# Designing a minibinder against the lactose transporter subunit IIA of Oceanobacillus

The most distinctive feature of this site was a histidine, with a second one a single helical turn further on. The target was the PTS lactose transporter subunit IIA from Oceanobacillus, part of a family that relays phosphate during sugar uptake. The binder was an 81-residue helical minibinder.

Target sequence: MEENQQNETPSLEASAFEIIALAGQAKSDTLVALKKVKVDEYEEARKLLKEANDLIVQASSVHLKLLSRLSENSEENLPFLVIHAEDHYSQASYSYELVSELLEIFEQKLSS

Starting design: NDEDLDPAERRRADVKRAGRLVRRLYRAAKAGDDEAARRVLRQLRRIPGEDFQLLTDYLERAVAEGDVEEIESIARVLSRQ

Predicted starting complex, target first:
């Protein structure tokens, strides 16, 4: 216990980097899924979107804990990294929803 | 189109590389090995992309401040990727 080994809550900045990593990967998976939609590989696109969604859910969990901590610690201390992480999270979420809709539209119309 | 590289696979590889480098940075910082820490930071700087540049900037400050605990925290977060 001498080195204060605590597997405790990461700093705000470490949490921001976790969100950036998760959301960034989700966005990348989503964009590759769109490439699969363009070549009619809908099963593979769906698999990538499922992986992206799992990452977004994880990012959302980290994000909610971050927001709760900011609320408790008075919000005058909002690091730029947290703002950047919010931006990545929004981009990943929007990209996921858009590509999911595009998959459904193209599969439905081209299968008809 | 293998040389145009799948962006998702490239990002996965870069995140894994960053994670390995941050673990090495932690070990160098814990040992007080400033030269090793600087070498690792130079390698991190070479990973392209805004996210990795921000990470490297933050870790440079953590090293300069002697914040070994923060470096460990980031290494742990990235190892979960």
């Amino acid at each position: 216990m001498e080195e204060n080994q605590q597997n405790e809550t990461p700093s705000l900045e470490a949490s921001a980097f976790e969100i950036i990593a998760l959301a960034g990967q989700a966005k990348s998976d989503t964009l590759v899924a769109l490439k699969k939609v363009k070549v009619d590989e809908y099963e593979e696109a769906r698999k990538l979107l499922k992986e992206a969604n799992d990452l977004i859910v994880q990012a959302s969990s980290v994000h909610l804990k971050l927001l709760s901590r900011l609320s408790e610690n008075s919000e005058e201390n909002l690091p730029f990294l947290v703002i950047h992480a919010e931006d990545h999270y929004s981009q990943a979420s929007y990209s996921y929803e858009l590509v999911s809709e595009l998959l459904e539209i193209f599969e439905q119309k081209l299968s008809s | 189109n293998d040389e145009d590289l799948d962006p998702a696979e490239r990002r996965r590889a870069d995140v894994k590389r960053a994670g390995r480098l941050v673990r090495r940075l932690y070990r160098a910082a814990k040992a007080g090995d400033d030269e090793a820490a600087r070498r690792v930071l130079r390698q991190l700087r070479r990973i392209p992309g805004e996210d990795f540049q921000l990470l490297t900037d933050y870790l440079e400050r953590a090293v300069a401040e002697g914040d070994v605990e923060e470096i460990e925290s980031i290494a742990r977060v990235l190892s979960r990727q």

Those two histidines were His84 and His88 of the target. Around them lay a greasy patch (Phe17, Ile20, Leu81) and a rim of acidic residues (Glu13, Glu18, Asp29). The starting binder met the histidines with Asp51 on its helix 3 and the greasy patch with Leu54, Leu55 and Tyr58 on the same helix. Arg12 on helix 1 and Arg80 on helix 4 paired with target acids Asp29 and Glu18. Structures and outcomes alike were computed, and each verdict on binding is a prediction that rests on a modelled interface, not on a measurement.

Each mutant below was built from the best design so far, called the parent. A substitution was carried forward only if its mutant was predicted to beat the parent.

## 1. Asp51Asn

Per the model, Asp51Asn probably lowers affinity for the target, and by a wide margin. In the parent, binder Asp51 sat on helix 3, hydrogen-bonded to target His84 and His88 and resting against Ile20. With asparagine, the model could not place the interface with confidence, so there were no new contacts to compare. Asparagine is close to aspartate in size but carries no charge, which suggests that the negative charge facing the histidines mattered. The parent stayed as it was.

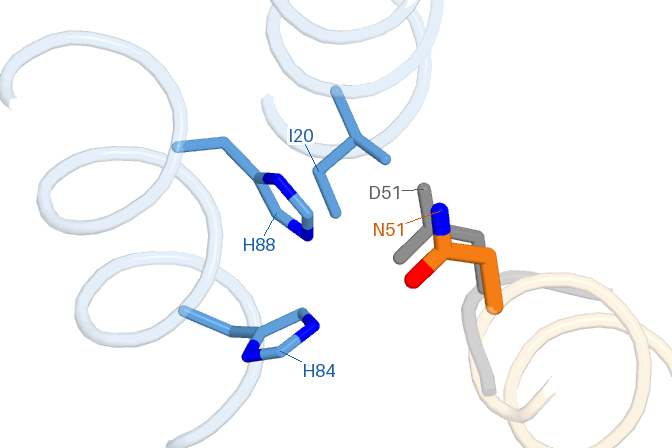
Asp51Asn near target residues Ile20, His84 and His88, with the old side chain gray, the new one orange and the target blue; the mutant is laid onto the earlier design's pose. Only one of the repeated predictions is pictured each time, with dashes for its possible hydrogen bonds; the text goes by what most predictions agree on, which may be fewer bonds.

## 2. Arg12Tyr

Affinity annotation (Arg12Tyr): a steep predicted decline from the running best. Arg12, on binder helix 1, had formed a salt bridge with target Asp29 and lain against Gln25. The tyrosine mutant gave no reliable placement. Tyrosine can offer an aromatic ring and a hydroxyl but no positive charge, so the likely loss was the pairing with Asp29. The parent was kept.

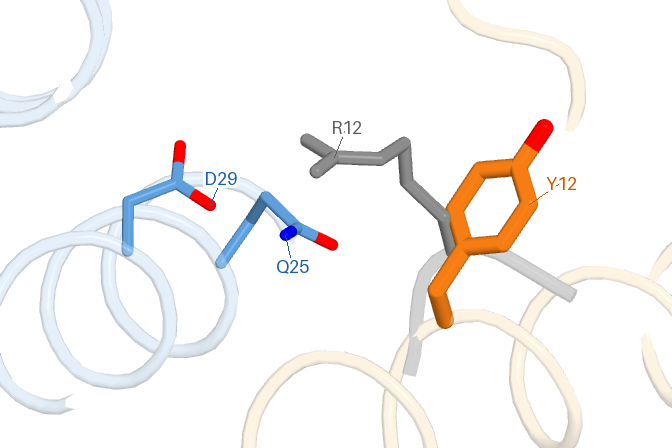
Arg12Tyr beside target residues Gln25 and Asp29.

## 3. Val77Pro

Checked Val77Pro in silico; it looks like a binder downgrade, and a large one. Val77 sat on binder helix 4 and made a contact with target Glu18. Once proline took its place, the predicted interface was no longer well defined. Proline fits poorly inside a helix, so the damage may have come from a disturbed helix 4 more than from the loss of one small side chain. The parent did not change.

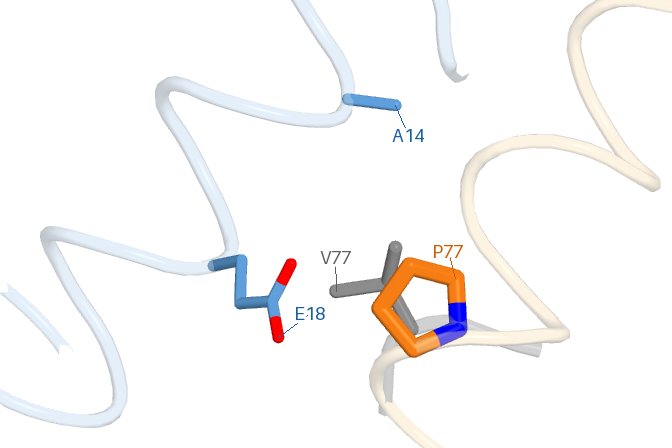
Val77Pro near target residues Ala14 and Glu18.

## 4. Arg12Leu with Arg80Ser

Let's talk about Arg12Leu and Arg80Ser, made together. The pair badly hurts predicted binding to the target. Arg12 had bridged to target Asp29 from helix 1, and Arg80 had bridged to target Glu18 from helix 4. The model found no trustworthy pose for the double mutant. Both substitutions removed a positive charge that faced an acid, which probably weakened the interface at two places, though this mutant cannot say how much each contributed. The parent carried on unchanged.

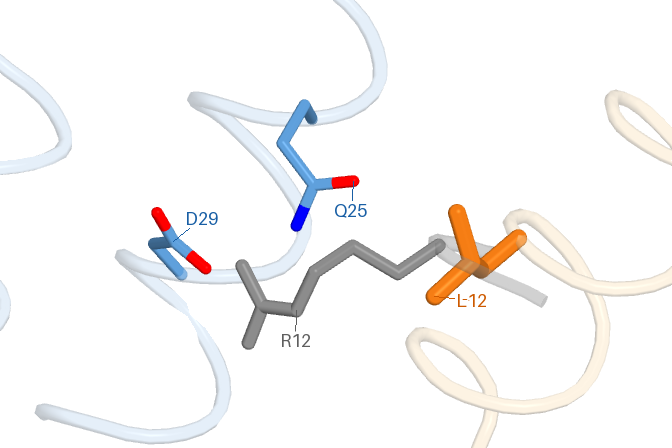
Arg12Leu near target residues Gln25 and Asp29.

## 5. Leu55Tyr with Tyr58Ile

Per the model, Leu55Tyr and Tyr58Ile together probably lower affinity for the target, again by a lot. Both positions are on binder helix 3. Leu55 had pressed against target Phe17, while Tyr58 had covered Glu13, Phe17 and Leu81. The double mutant had no confident placement. It still offered one aromatic and one aliphatic residue, but at exchanged positions, so the arrangement of size and shape around Phe17 was probably important. The two effects were not separated, and the parent remained.

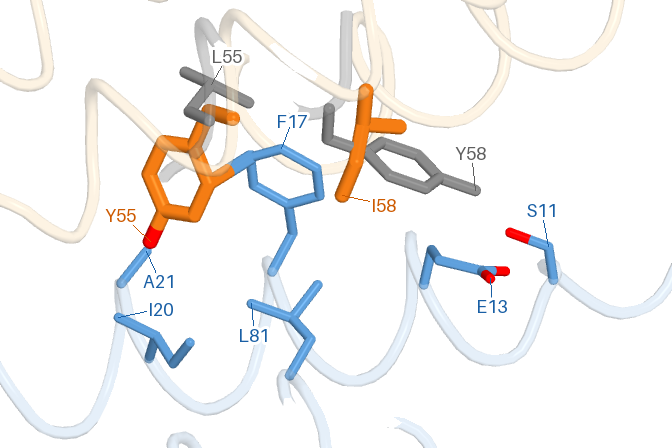
Leu55Tyr and Tyr58Ile around target residues Ser11, Glu13, Phe17, Ile20, Ala21 and Leu81.

## 6. Glu69Lys with Glu70Lys

Affinity annotation (Glu69Lys, Glu70Lys): no real predicted departure from the running best. On helix 4, Glu69 had no steady contact with the target. Glu70 was hydrogen-bonded to target Ser11 but also sat close to Glu13, another negative charge. In the mutant, the Lys69 side chain reached a backbone hydrogen bond on target Glu3, while Lys70 held nothing steadily. One contact gained and one lost, along with relief from the like charge, may roughly have cancelled out. With no predicted gain, the pair was not carried forward.

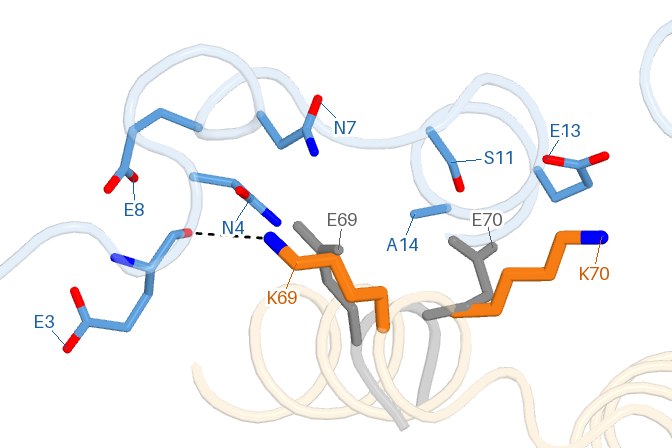
Glu69Lys and Glu70Lys near target residues Glu3, Asn4, Asn7, Glu8, Ser11, Glu13 and Ala14.

## 7. Leu54Pro

Checked Leu54Pro in silico; it looks like a serious binder downgrade. Leu54, on binder helix 3, had been in contact with target Leu81 and His84. The proline mutant left the model without a dependable interface. As a helix-breaking residue, proline probably upset the helix that also carried Asp51, Leu55 and Tyr58. The parent stood.

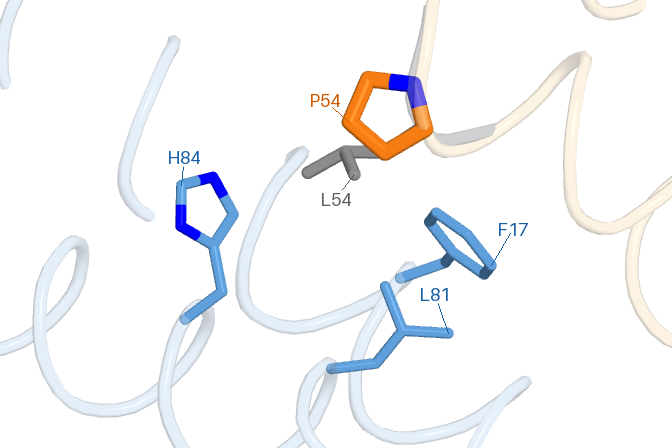
Leu54Pro near target residues Phe17, Leu81 and His84, laid onto the earlier design's pose.

## 8. Glu50Arg

Let's talk about Glu50Arg. It strongly hurts predicted binding to the target. Glu50, next to Asp51 on binder helix 3, had only grazed target His84. The arginine mutant had no confident pose. So slight a contact does not explain so large a fall. The substitution did reverse a charge close to the histidines, which may have been unwelcome there. The parent was retained.

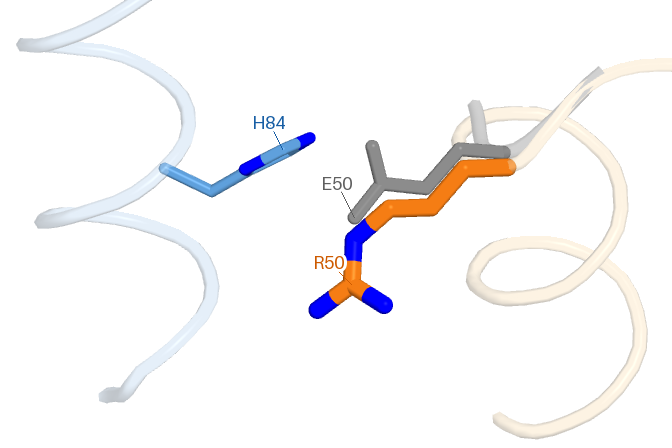
Glu50Arg near target residue His84, laid onto the earlier design's pose.

## 9. Ser73Met

Per the model, Ser73Met probably lowers affinity for the target, this time by a plain rather than a drastic amount. Ser73, on binder helix 4, had lightly touched target Pro10, Ser11 and Ala14. Methionine made a firmer contact with Pro10, yet the mutant still ranked lower. The longer side chain may have been too bulky for a spot where serine fitted closely. The parent was left alone.

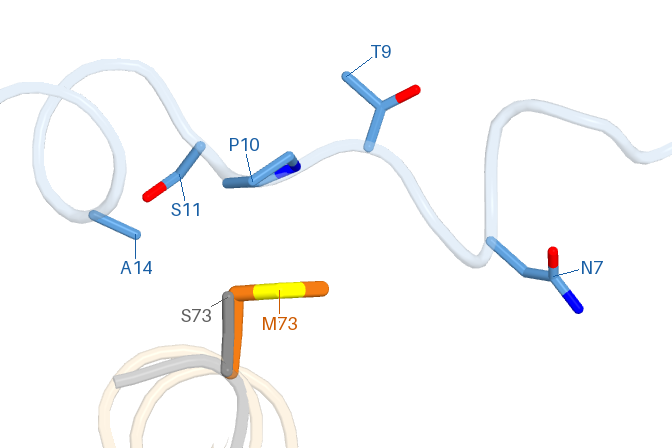
Ser73Met near target residues Asn7, Thr9, Pro10, Ser11 and Ala14.

## 10. Val15Thr

Affinity annotation (Val15Thr): a predicted improvement over the running best. Residue 15 is on binder helix 1, and neither valine nor threonine made a steady contact with the target. The contacts therefore do not explain the gain. Val15Thr was carried forward, and this mutant became the new parent.

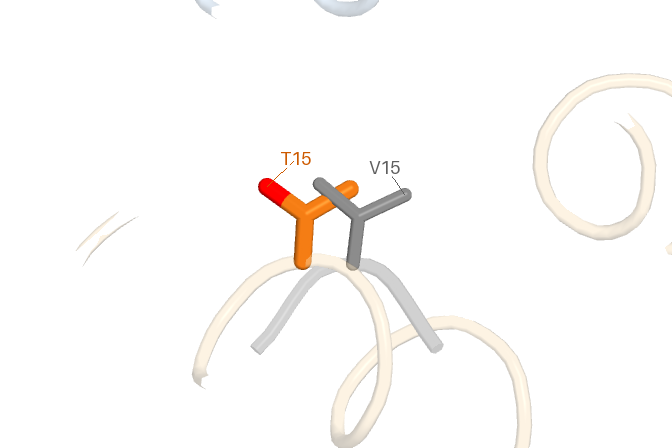
Val15Thr on the binder, with no target residue close enough to be drawn.

## 11. Arg12Asn

Checked Arg12Asn in silico; it looks like a binder downgrade of moderate size. In the new parent, Arg12 still held its salt bridge with target Asp29. Asparagine replaced that with a hydrogen bond to the same residue. Elsewhere, Thr15 now touched target Gln25, but Arg11 lost Gly24, Tyr58 lost Leu81 and Ile74 lost Phe17. An uncharged partner probably held Asp29 less firmly than arginine did. The Val15Thr parent was kept.

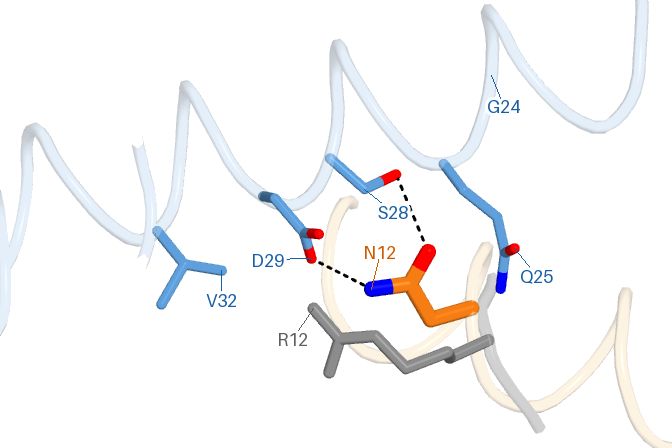
Arg12Asn near target residues Gly24, Gln25, Ser28, Asp29 and Val32.

## 12. Arg12Glu

Let's talk about Arg12Glu. It severely hurts predicted binding to the target. Arginine had been paired with target Asp29, and glutamate brought a negative charge to the same place. No confident pose survived. Repulsion between like charges is the simplest likely reason. The parent was unchanged.

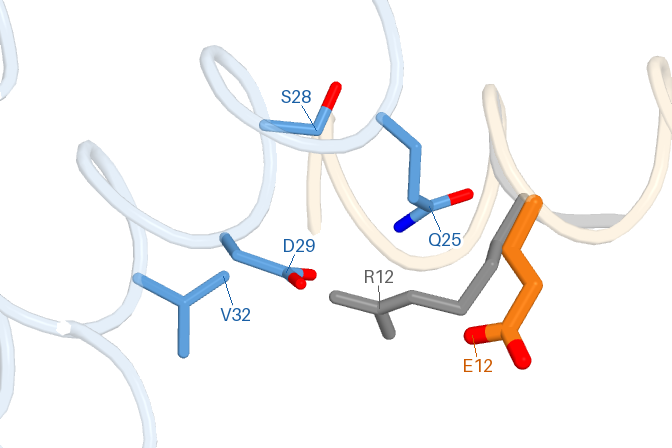
Arg12Glu near target residues Gln25, Ser28, Asp29 and Val32.

## 13. Glu70Lys

Per the model, Glu70Lys on its own probably does not alter affinity for the target. As before, Glu70 on helix 4 was hydrogen-bonded to target Ser11 while sitting near the like charge of Glu13, and Lys70 kept no steady contact. Losing the hydrogen bond was probably offset by removing the clash of charges. The substitution was not carried forward.

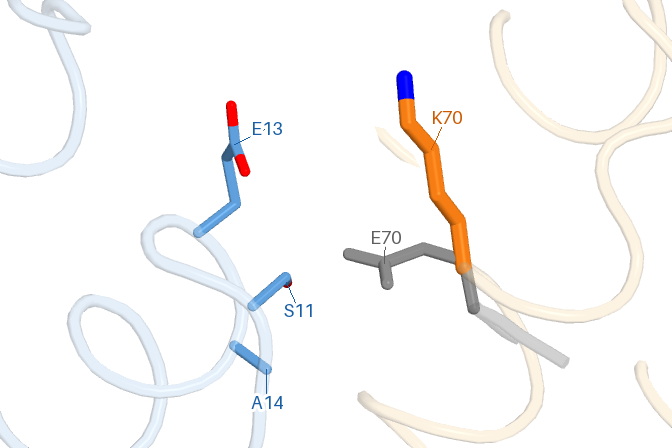
Glu70Lys near target residues Ser11, Glu13 and Ala14.

## 14. Asp51Tyr

Affinity annotation (Asp51Tyr): a steep predicted decline from the running best. In the parent, Asp51 was hydrogen-bonded to target His84 and His88 and touched Ile20. This time the new contacts could be read. The tyrosine side chain was hydrogen-bonded to the backbone of Phe17 and lay against Phe17, Ile20 and Ala21, but it no longer met either histidine. Several hydrogen bonds appeared elsewhere, while Leu54 and Tyr58 both lost Leu81. The added contacts evidently did not make up for the lost ones, probably because tyrosine cannot supply aspartate's negative charge to the histidines. The parent was kept.

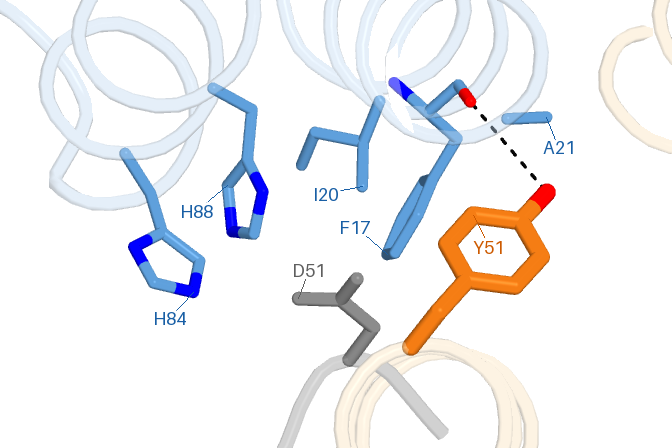
Asp51Tyr near target residues Phe17, Ile20, Ala21, His84 and His88.

## 15. Asp6Asn

Checked Asp6Asn in silico; it looks like a binder upgrade. Residue 6 lies in the loop before binder helix 1, and it rested against target Val32 both before and after. Arg76 on helix 4 also gained a hydrogen bond to the backbone of target Asn7. Asparagine carries no charge, so it was probably more at ease than aspartate beside a greasy valine. Asp6Asn joined Val15Thr in the new parent.

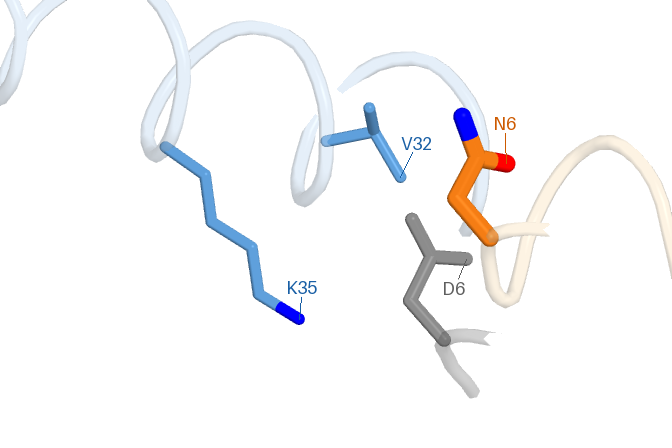
Asp6Asn near target residues Val32 and Lys35.

## 16. Pro7Asp with Asp51Thr

Let's talk about Pro7Asp and Asp51Thr, tried as a pair. Together they greatly hurt predicted binding to the target. Pro7, at the start of binder helix 1, had only brushed target Ser28, Val32 and Lys35. Asp51 was hydrogen-bonded to His88 and touched Ile20. The double mutant had no confident pose. Threonine is polar but uncharged, so losing the charge at position 51 was probably part of the problem, though the share due to Pro7Asp is unknown. The parent stayed in place.

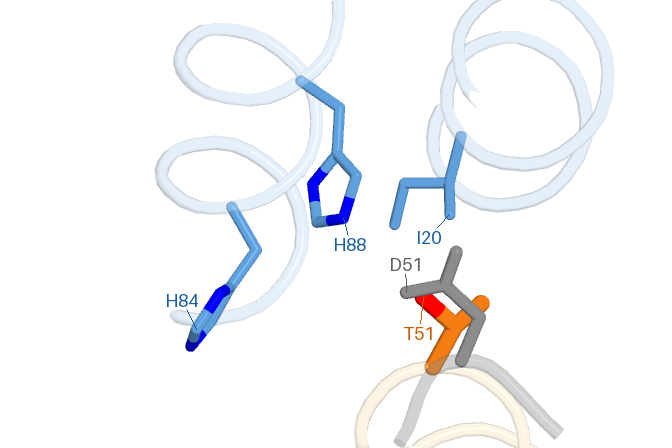
Asp51Thr near target residues Ile20, His84 and His88.

## 17. Ala62Tyr with Glu70Ser

Per the model, Ala62Tyr and Glu70Ser together probably boost affinity for the target. Ala62, toward the end of binder helix 3, had made no steady contact, whereas Tyr62 formed a hydrogen bond with target Glu13. Ser70 gave up the bond to Ser11 along with the negative charge near Glu13. Leu54 gained Phe17, and the Ser73 side chain gained a hydrogen bond to the backbone of Ser11, while Arg76 lost its bond to Asn7. A polar aromatic reaching Glu13, with a like charge removed nearby, is a plausible reason, but the two substitutions were never separated. Both were carried forward.

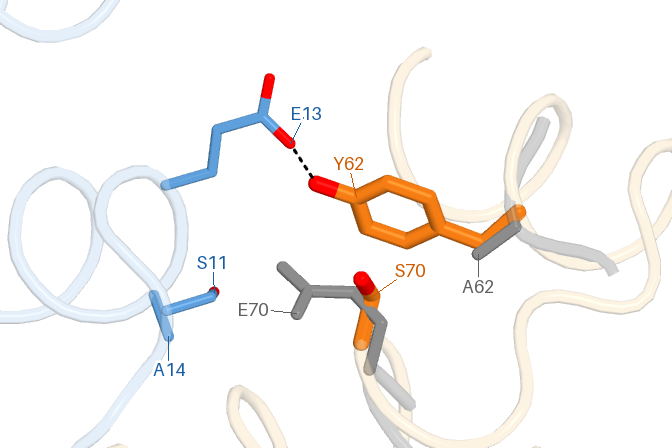
Ala62Tyr and Glu70Ser near target residues Ser11, Glu13 and Ala14.

## The final design

This last mutant was the best overall. It carried Asp6Asn, Val15Thr, Ala62Tyr and Glu70Ser, and it was predicted to be far better than the starting design, with a confidently modelled interface.

Final design: NDEDLNPAERRRADTKRAGRLVRRLYRAAKAGDDEAARRVLRQLRRIPGEDFQLLTDYLERYVAEGDVESIESIARVLSRQ

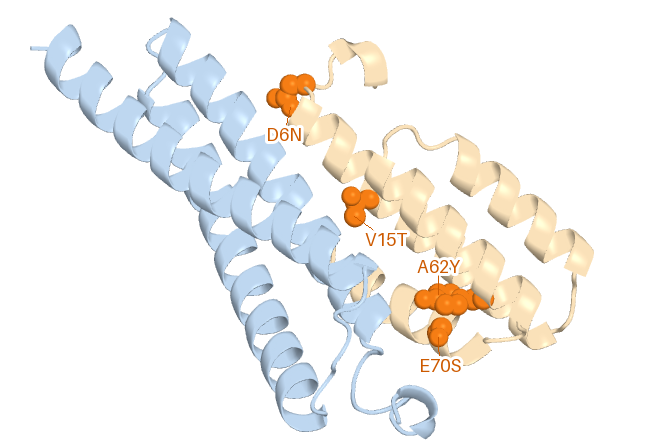
The whole final complex, with the target pale blue, the binder pale orange and the side chains that differ from the start shown as orange spheres.

## What this target wants from a binder

The predictions favored a negative charge at binder position 51, facing target His88 and, in some of the models, His84. Asparagine and tyrosine each failed there alone, and threonine failed alongside Pro7Asp. They also favored a positive charge at position 12 for target Asp29. Asparagine was the least costly replacement, while tyrosine and glutamate cost far more, as did leucine combined with Arg80Ser. Arg80 faced Glu18 and is worth keeping, though it was never tested alone.

Between these charges, the predictions favored greasy and aromatic side chains on helix 3. Leu54, Leu55 and Tyr58 covered Phe17 and Leu81, and exchanging the residue types at 55 and 58 was predicted to be very harmful. Proline within helix 3 or helix 4 is best avoided. Those mutants, however, say more about keeping the helices intact than about which side chain suits positions 54 and 77.

Toward the rim, small and polar residues did well. Serine was favored over methionine at position 73, and uncharged asparagine over aspartate at position 6, beside Val32. Position 70 did not need its glutamate, and a tyrosine at 62 may be a useful way to reach Glu13, although its benefit was seen only together with Glu70Ser. Arginine at position 50 is best avoided, and the gain from threonine at position 15 is worth keeping even though the contacts do not explain it.